The starting design was an antibody Fv modelled against an ImmA/IrrE family metallo-endopeptidase from Cyanophyceae, resting mainly on two of the target's loops.

Target: MEWQAQYFASCLLMPKHILEEKRYKYDLTNWKDLYKMKDEFGVTISNLVHRLKSLNWIVHDPNSKQIYLGEAVPSRKKE

Starting design: VH: QVQLKQSGPGLVAPSQSLSITCTVSGFSLTRARISWVRQPPGKGLEWLGVIYGGGSPDYNSALKSRLTISKDNSKSQVFLKMNSLQSEDTARYYCASTGYYNDKEMYWGQGTSVTVSA VL: DVLMTQSPLSLPVSLGDQASISCRSSQSSDEDDDLNYVEWYLQKPGQSPKLLIYKNSFLASGVPNRFSGSGSGTDFTLKISRVEAEDLGVYYCFQHGEDTDTFGGGTKLEIK

Modelled complex:
Amino acid sequence: MEWQAQYFASCLLMPKHILEEKRYKYDLTNWKDLYKMKDEFGVTISNLVHRLKSLNWIVHDPNSKQIYLGEAVPSRKKE
Amino acid sequence: QVQLKQSGPGLVAPSQSLSITCTVSGFSLTRARISWVRQPPGKGLEWLGVIYGGGSPDYNSALKSRLTISKDNSKSQVFLKMNSLQSEDTARYYCASTGYYNDKEMYWGQGTSVTVSA
Amino acid sequence: DVLMTQSPLSLPVSLGDQASISCRSSQSSDEDDDLNYVEWYLQKPGQSPKLLIYKNSFLASGVPNRFSGSGSGTDFTLKISRVEAEDLGVYYCFQHGEDTDTFGGGTKLEIK
């Protein structure tokens, strides 16, 4: 129940379609870009990282500075 | 095993540009963060910038207008370019990378000694 | 920009002494700690820096356990429980910032 409530709140605060619009602008392997993104949503960096991991857009080991792009990450192509 | 090998000129005239190449072996640049650090003689370490696996760079704000960090993933090369060099840019320049799987290991290039003189 | 204020600048010791080096960050720390990292480096004369501590308190590969890192928020400390000759050199703290990553000014650990 707790994880479902946290997941639901995360989806409301960071809707996937808005994340997709921001993906064009930001390099998701770059922490500074992630900090800009989290400010635009008004969430913590941990909230954003957890959201992106749950979407399989990034892979990140919490004991590492490294971020890899996940299998589900959208292209950065312009429309 | 991971190696970072640096190449570039050691002597640069004032107002000219510096170009250093860091060639990486032992892992893919798409999975690595490569940082640039310099150290003036007898002074401390100064972070210059970083390029992320996804290809975007970040820079030291005081130097940002003169720096470009880029890479060629297919050649496993990372490039540092710095414009408008002055005597205070005399330093040993390093590239460095965190280990492939975690932050427990860190690898440094041998360093490039750069002297800016008239 | 993040400023890392490191103290002392010079730390004379006898072998076997305990040593303590402090680093203070100007960065606001109301973010989650998982993504705010302080690292500690040792540089011996004529050598590249070597990572000692990552993520505030974890030992890097091959670093002996007489080294320890601690701290949170804006205040961070590196301790050496018993200084050995191989520990002499200049110590730097380092922090990732929102805009710029920053080294501290350095602390020279030397024999009195």
């Amino acid at each position: 129940m707790e994880w479902q409530a946290q997941y639901f709140a995360s989806c409301l605060l960071m809707p996937k379609h808005i994340l997709e619009e921001k993906r064009y602008k930001y390099d998701l392997t770059n922490w500074k870009d992630l900090y800009k993104m989290k400010d635009e949503f008004g969430v913590t960096i941990s909230n954003l990282v957890h959201r992106l991991k749950s979407l399989n857009w990034i892979v990140h080991d919490p004991n590492s500075k490294q971020i890899y792009l996940g299998e589900a990450v959208p292209s950065r192509k312009k429309e | 095993q991971v190696q970072l090998k640096q190449s570039g000129p050691g002597l640069v005239a004032p107002s000219q540009s510096l170009s250093i190449t860091c060639t990486v072996s032992g892992f893919s640049l798409t999975r690595a963060r490569i940082s640039w650090v310099r150290q003036p003689p007898g002074k401390g370490l100064e972070w210059l910038g970083v390029i992320y696996g996804g290809g975007s760079p970040d820079y030291n704000s005081a130097l940002k207008s003169r720096l470009t960090i880029s890479k060629d993933n297919s050649k496993s090369q990372v490039f540092l370019k710095m414009n408008s060099l002055q005597s205070e840019d005399t330093a040993r320049y390093y590239c460095a990378s965190t280990g492939y799987y975690n932050d427990k290991e860190m690898y440094w290039g041998q360093g490039t000694s750069v002297t800016v003189s008239a | 920009d993040v400023l890392m204020t490191q103290s002392p600048l010079s730390l004379p010791v006898s072998l076997g002494d305990q040593a303590s080096i402090s680093c203070r960050s100007s960065q606001s720390s109301d973010e989650d700690d998982d993504l705010n990292y302080v690292e500690w480096y040792l540089q011996k004369p004529g050598q590249s820096p070597k990572l000692l501590i990552y993520k505030n308190s974890f030992l890097a590969s091959g670093v002996p356990n007489r080294f320890s890192g601690s701290g949170s928020g804006t205040d961070f400390t590196l301790k050496i429980s018993r200084v050995e000759a191989e520990d002499l050199g200049v110590y730097y703290c380092f922090q990732h910032g929102e805009d710029t990553d920053t080294f501290g000014g350095g602390t020279k650990l030397e024999i009195k």

All structures and binding effects here came from computation, not measurement. Binder residues are marked VH or VL and numbered sequentially along each chain.

CDR-H2 held the first target loop: VH S56 hydrogen-bonded to target D27 and N30, the VH G54 backbone bonded to target T29, and VH Y52 lay against target T29 and N30. Around the second loop, VL E39 formed a salt bridge with target K65, VL K55 bonded to target P62 and N63, and VH R31 leaned on target Y68. Each mutant was built from and compared with the reference, the best design up to that point.

Carrying VH S56->A, the binder was predicted to be far weaker than the reference. Alanine lacks the hydroxyl that serine offered target D27 and N30, and the mutant found no reliable pose. Those hydrogen bonds probably helped anchor the loop.

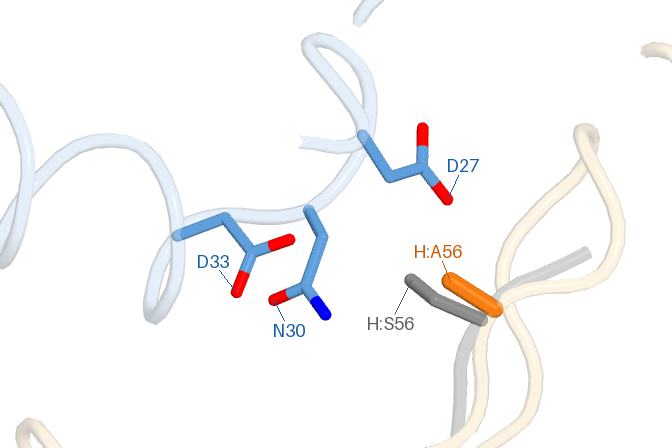
VH S56->A overlaid on the earlier pose, with the old side chain in gray, the new one in orange, and target D27, N30 and D33 in blue. Here and below, any dashes link polar atoms that lie close in one sampled model; the discussion ignores those that don't recur across predictions.

Relative to the reference, VH S56->R/VL L35->I made the modelled interaction much weaker. No convincing complex emerged. VL L35 had only grazed target Y35, so replacing the small, bonded serine was the likelier cause, though neither swap was tested alone.

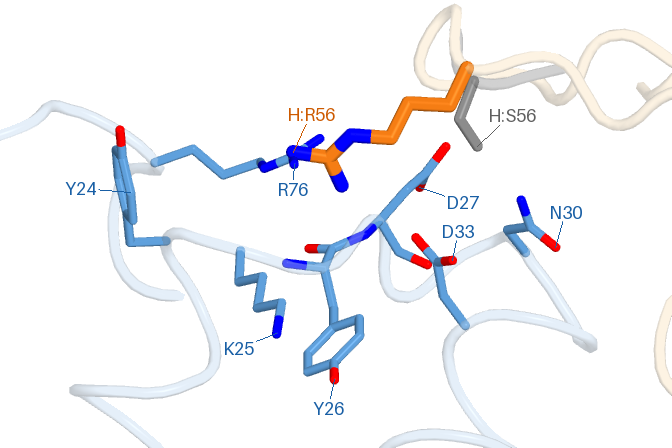
VH S56->R overlaid on the earlier pose, near target D27, N30 and D33.

The VH G54->S/VH D58->E mutant was computed to be a far weaker binder. The glycine backbone had bonded to target T29 and the aspartate had rested against target K32, but the mutant could not be placed reliably. A side chain may crowd the glycine's site, although the longer acid could also have mattered.

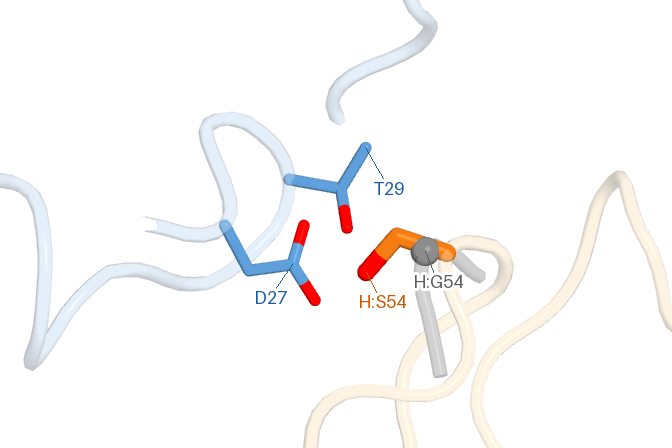
VH G54->S overlaid on the earlier pose, beside target D27 and T29.

Once VH Y52->M/VH G54->K was introduced, predicted binding became much weaker. The pair removed the ring lying on target T29 and N30 and put a long side chain where there had been none. With no trustworthy pose, either could have been responsible.

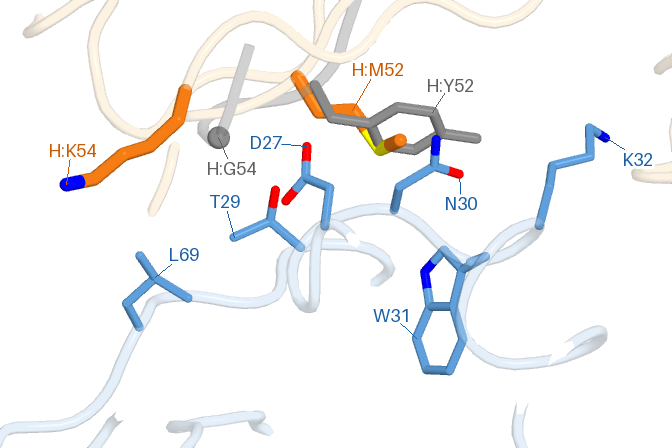
VH Y52->M/VH G54->K overlaid on the earlier pose, near target T29, N30 and W31.

Predicted binding with VL G97->W held about level. Glycine had brushed target K32, while tryptophan found no lasting partner, so its bulk apparently went unused. Elsewhere, VH K64 came near the similarly charged target K32. The swap was not kept.

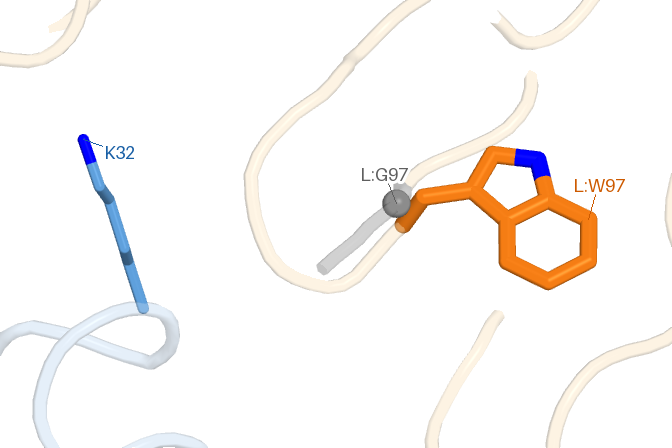
VL G97->W with target K32.

Given VL D32->I/VL D99->K, the mutant was expected to roughly equal the reference. VL position 32 had no steady contact before or after, and VL position 99 still only skimmed target K32. A hydrogen bond appeared between VL D33 and target Y35, perhaps offsetting one lost between the VH Y100 backbone and target Y68. The starting design remained the reference.

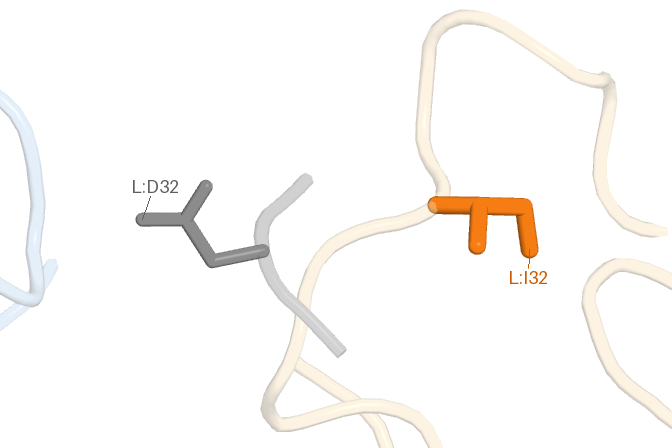
VL D32->I, with the old binder overlaid on the new pose and no target residue close enough to draw.

With VH G53->Y, the binder was predicted to be much weaker. Glycine had made only glancing contact with target T29, yet the mutant had no dependable pose. This stretch of CDR-H2 probably lacked room for a ring, or needed glycine's backbone freedom.

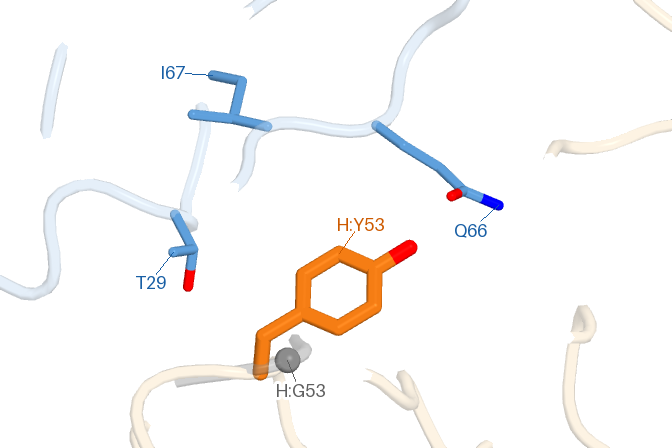
VH G53->Y with target T29, Q66 and I67.

VL E98->R made the computed interaction stronger. Glutamate had scarcely reached target K32, whereas arginine lay against Y35 on the target helix. Arginine's long chain and flat tip suit aromatic rings, which plausibly outweighed its closeness to the positive target K38. This mutant became the reference.

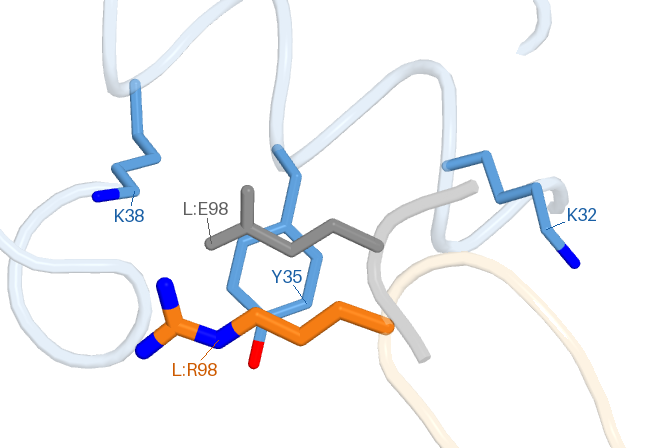
VL E98->R with target K32, Y35 and K38.

As a variant of that reference, VH R31->K was predicted to bind about equally well. Both side chains rested on target Y68, suggesting that either long, positive residue could serve. Arginine stayed.

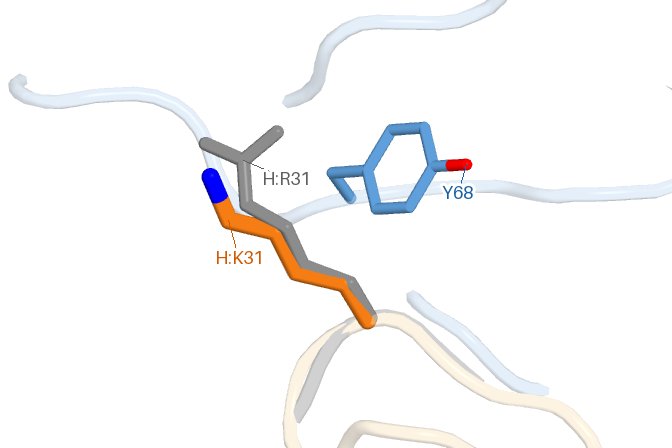
VH R31->K with target Y68.

Once VH G54->H/VH G99->N went in, the modelled binder became far weaker. In the reference, these glycines made backbone hydrogen bonds to target T29 and Q66 respectively; the mutant had no credible pose. Every replacement of VH G54 had fared badly, but always alongside another swap.

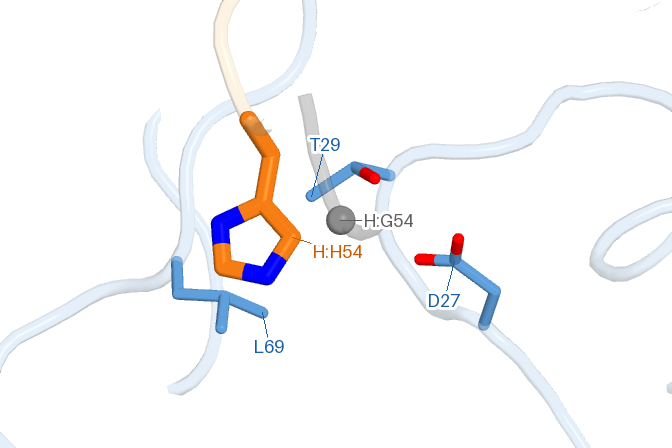
VH G54->H with target D27, T29 and L69.

Computed binding with VH R33->G/VL D99->G improved. VH R33 had pressed against target K65, positive against positive, while the glycine replacing it bonded through its backbone to target Q66. VL G99 only brushed target W31 and K32. VH T98 also gained a backbone bond to target Q66, VH R31 bonded to target Y68 and VH Y52 reached target W31, although VH D103 let go of target S64 and K65. Relief of repulsion may have let the loops settle, but the gain belonged to the pair, and both swaps were carried forward.

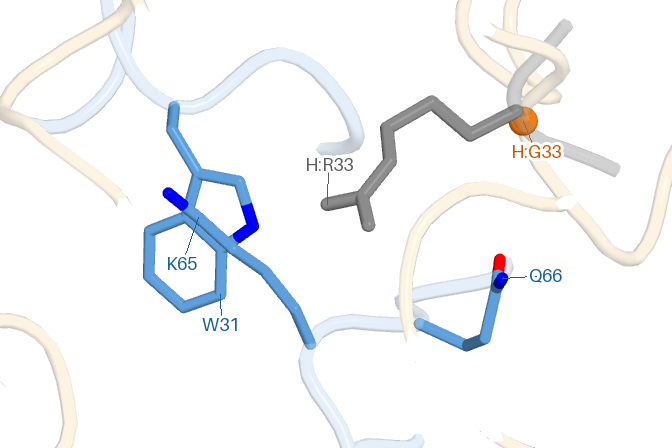
VH R33->G with target W31, K65 and Q66.

Given VH Y100->D, the mutant was expected to about match the reference. Tyrosine had nestled against target N63 and S64 with hydrogen bonds to both, whereas aspartate merely grazed target Y68. The newly gained contacts of VH R31, Y52 and T98 vanished, and the VH R31 backbone bonded to target Q66. The contacts did not explain why this cost so little. Tyrosine stayed.

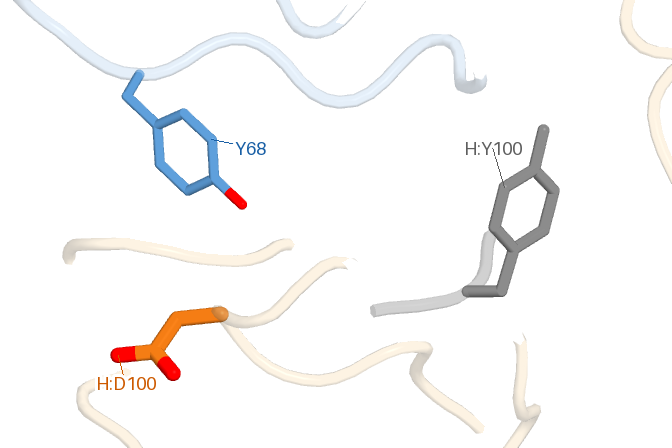
VH Y100->D near target Y68, with the old binder overlaid on the new pose.

Carrying VH R31->F/VL K55->I, the binder was predicted to be far weaker. Phenylalanine still lay on target Y68 and isoleucine sat against target N63 and S64, but the old hydrogen bonds to Y68 and N63 were gone. VH Y52 also lost target W31, while VH D103 regained contact with target S64 and K65. Greasy side chains probably suited this polar patch poorly, though the two effects could not be separated.

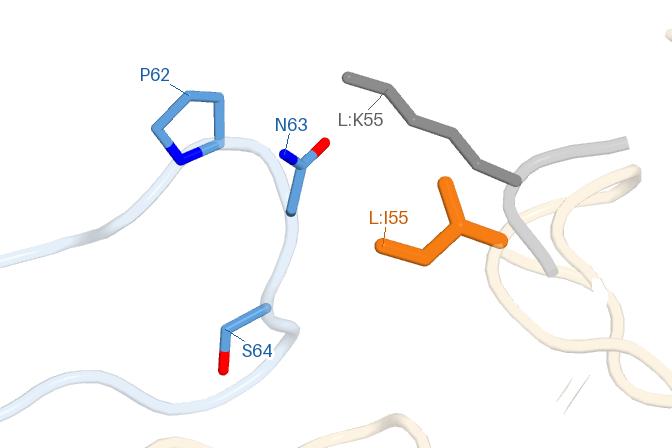
VL K55->I with target P62, N63 and S64.

Relative to the reference, VH Y52->W/VH S56->R greatly weakened the modelled interaction. Both swaps enlarged residues fitted against the target stretch from D27 to W31, and no reliable pose remained. Losing serine might have been enough, as the alanine mutant suggested, so tryptophan's own effect was unclear.

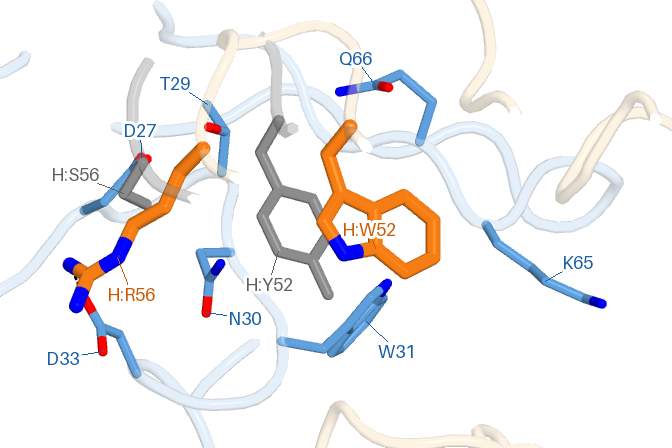
VH Y52->W/VH S56->R with target D27, T29, N30 and W31.

The VH G99->V/VH N102->G mutant was computed to be a stronger binder. VH position 99 went from grazing target Q66 to having no steady contact, while VH position 102 went from brushing target D61 to brushing both D61 and N63. VL Y54 settled against target N63 as VL K55 lost its bond there. These small shifts did not clearly explain the gain, which may have come from a reshaped CDR-H3. Both swaps entered the reference.

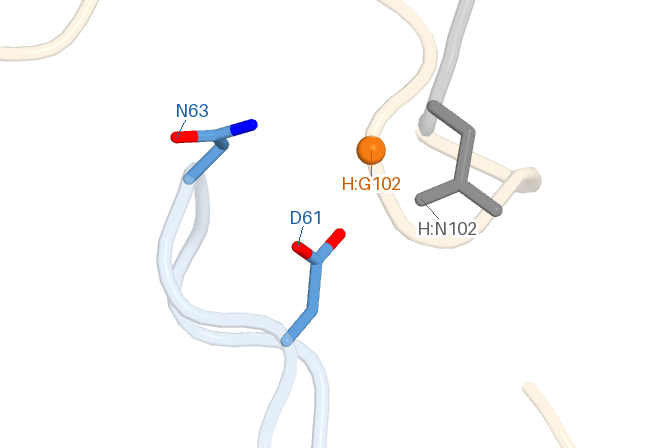
VH N102->G with target D61 and N63.

Once VH G33->D was introduced, the predicted grip became much weaker. Aspartate hardly reached target Q66, and the backbone bonds to that residue from VH positions 33 and 98 both disappeared. Since the arginine design had lacked them too, the position probably needed space more than a particular charge. Glycine stayed.

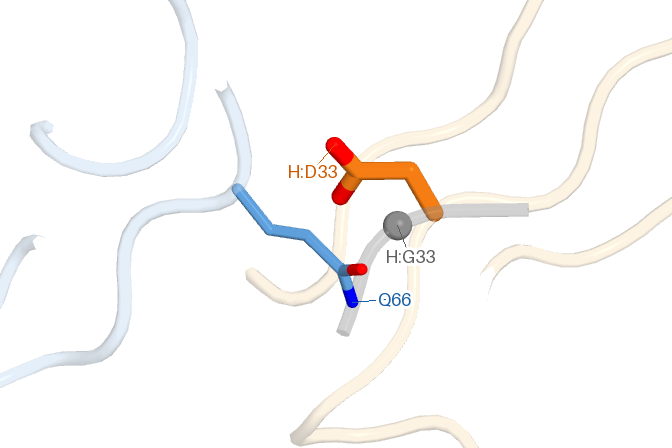
VH G33->D with target Q66.

Predicted binding with VH D58->N held roughly steady. Asparagine gave up the salt bridge to target K32 but still leaned on it, and hydrogen-bonded to target N30. The VH G55 backbone also bonded to target D27. The trade appeared even, and the reference was unchanged.

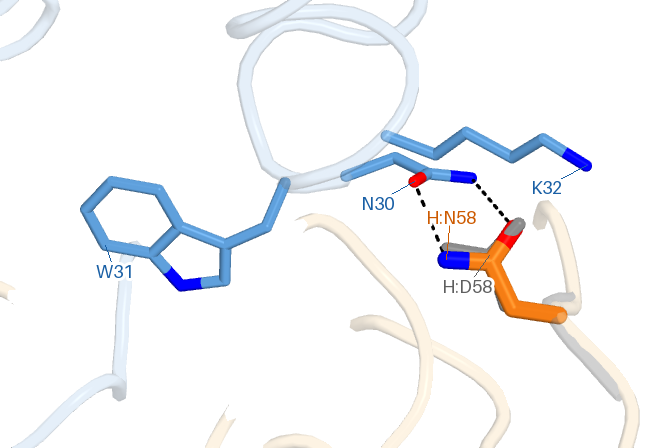
VH D58->N with target N30, W31 and K32.

The best design overall carried VH R33->G/VH G99->V/VH N102->G/VL E98->R/VL D99->G. It had a confidently modelled interface and was predicted to bind far better than the start.

Final design: VH: QVQLKQSGPGLVAPSQSLSITCTVSGFSLTRAGISWVRQPPGKGLEWLGVIYGGGSPDYNSALKSRLTISKDNSKSQVFLKMNSLQSEDTARYYCASTVYYGDKEMYWGQGTSVTVSA VL: DVLMTQSPLSLPVSLGDQASISCRSSQSSDEDDDLNYVEWYLQKPGQSPKLLIYKNSFLASGVPNRFSGSGSGTDFTLKISRVEAEDLGVYYCFQHGRGTDTFGGGTKLEIK

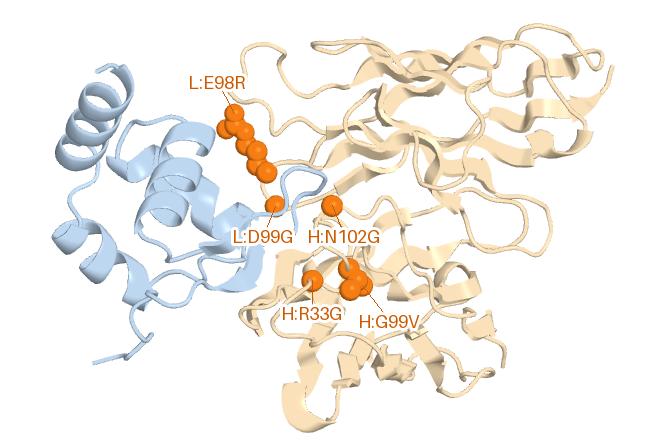
The final complex, with the target in pale blue, the binder in pale orange and side chains that differ from the start as orange spheres.

The predictions favored a compact CDR-H2 against target D27 to W31: a small hydroxyl at VH S56, glycine at VH 53 and, on the evidence of paired swaps, glycine at VH 54 and tyrosine at VH 52. VH 58 accepted aspartate or asparagine beside target K32. They also favored glycine at VH 33 for backbone bonding to target Q66, arginine at VL 98 against target Y35, a long positive residue at VH 31 on target Y68, and the VH V99/VH G102 pair in CDR-H3. The changes to avoid were added bulk in CDR-H2, loss of the VH S56 hydroxyl, aspartate at VH 33, and making VH 31 and VL 55 hydrophobic together.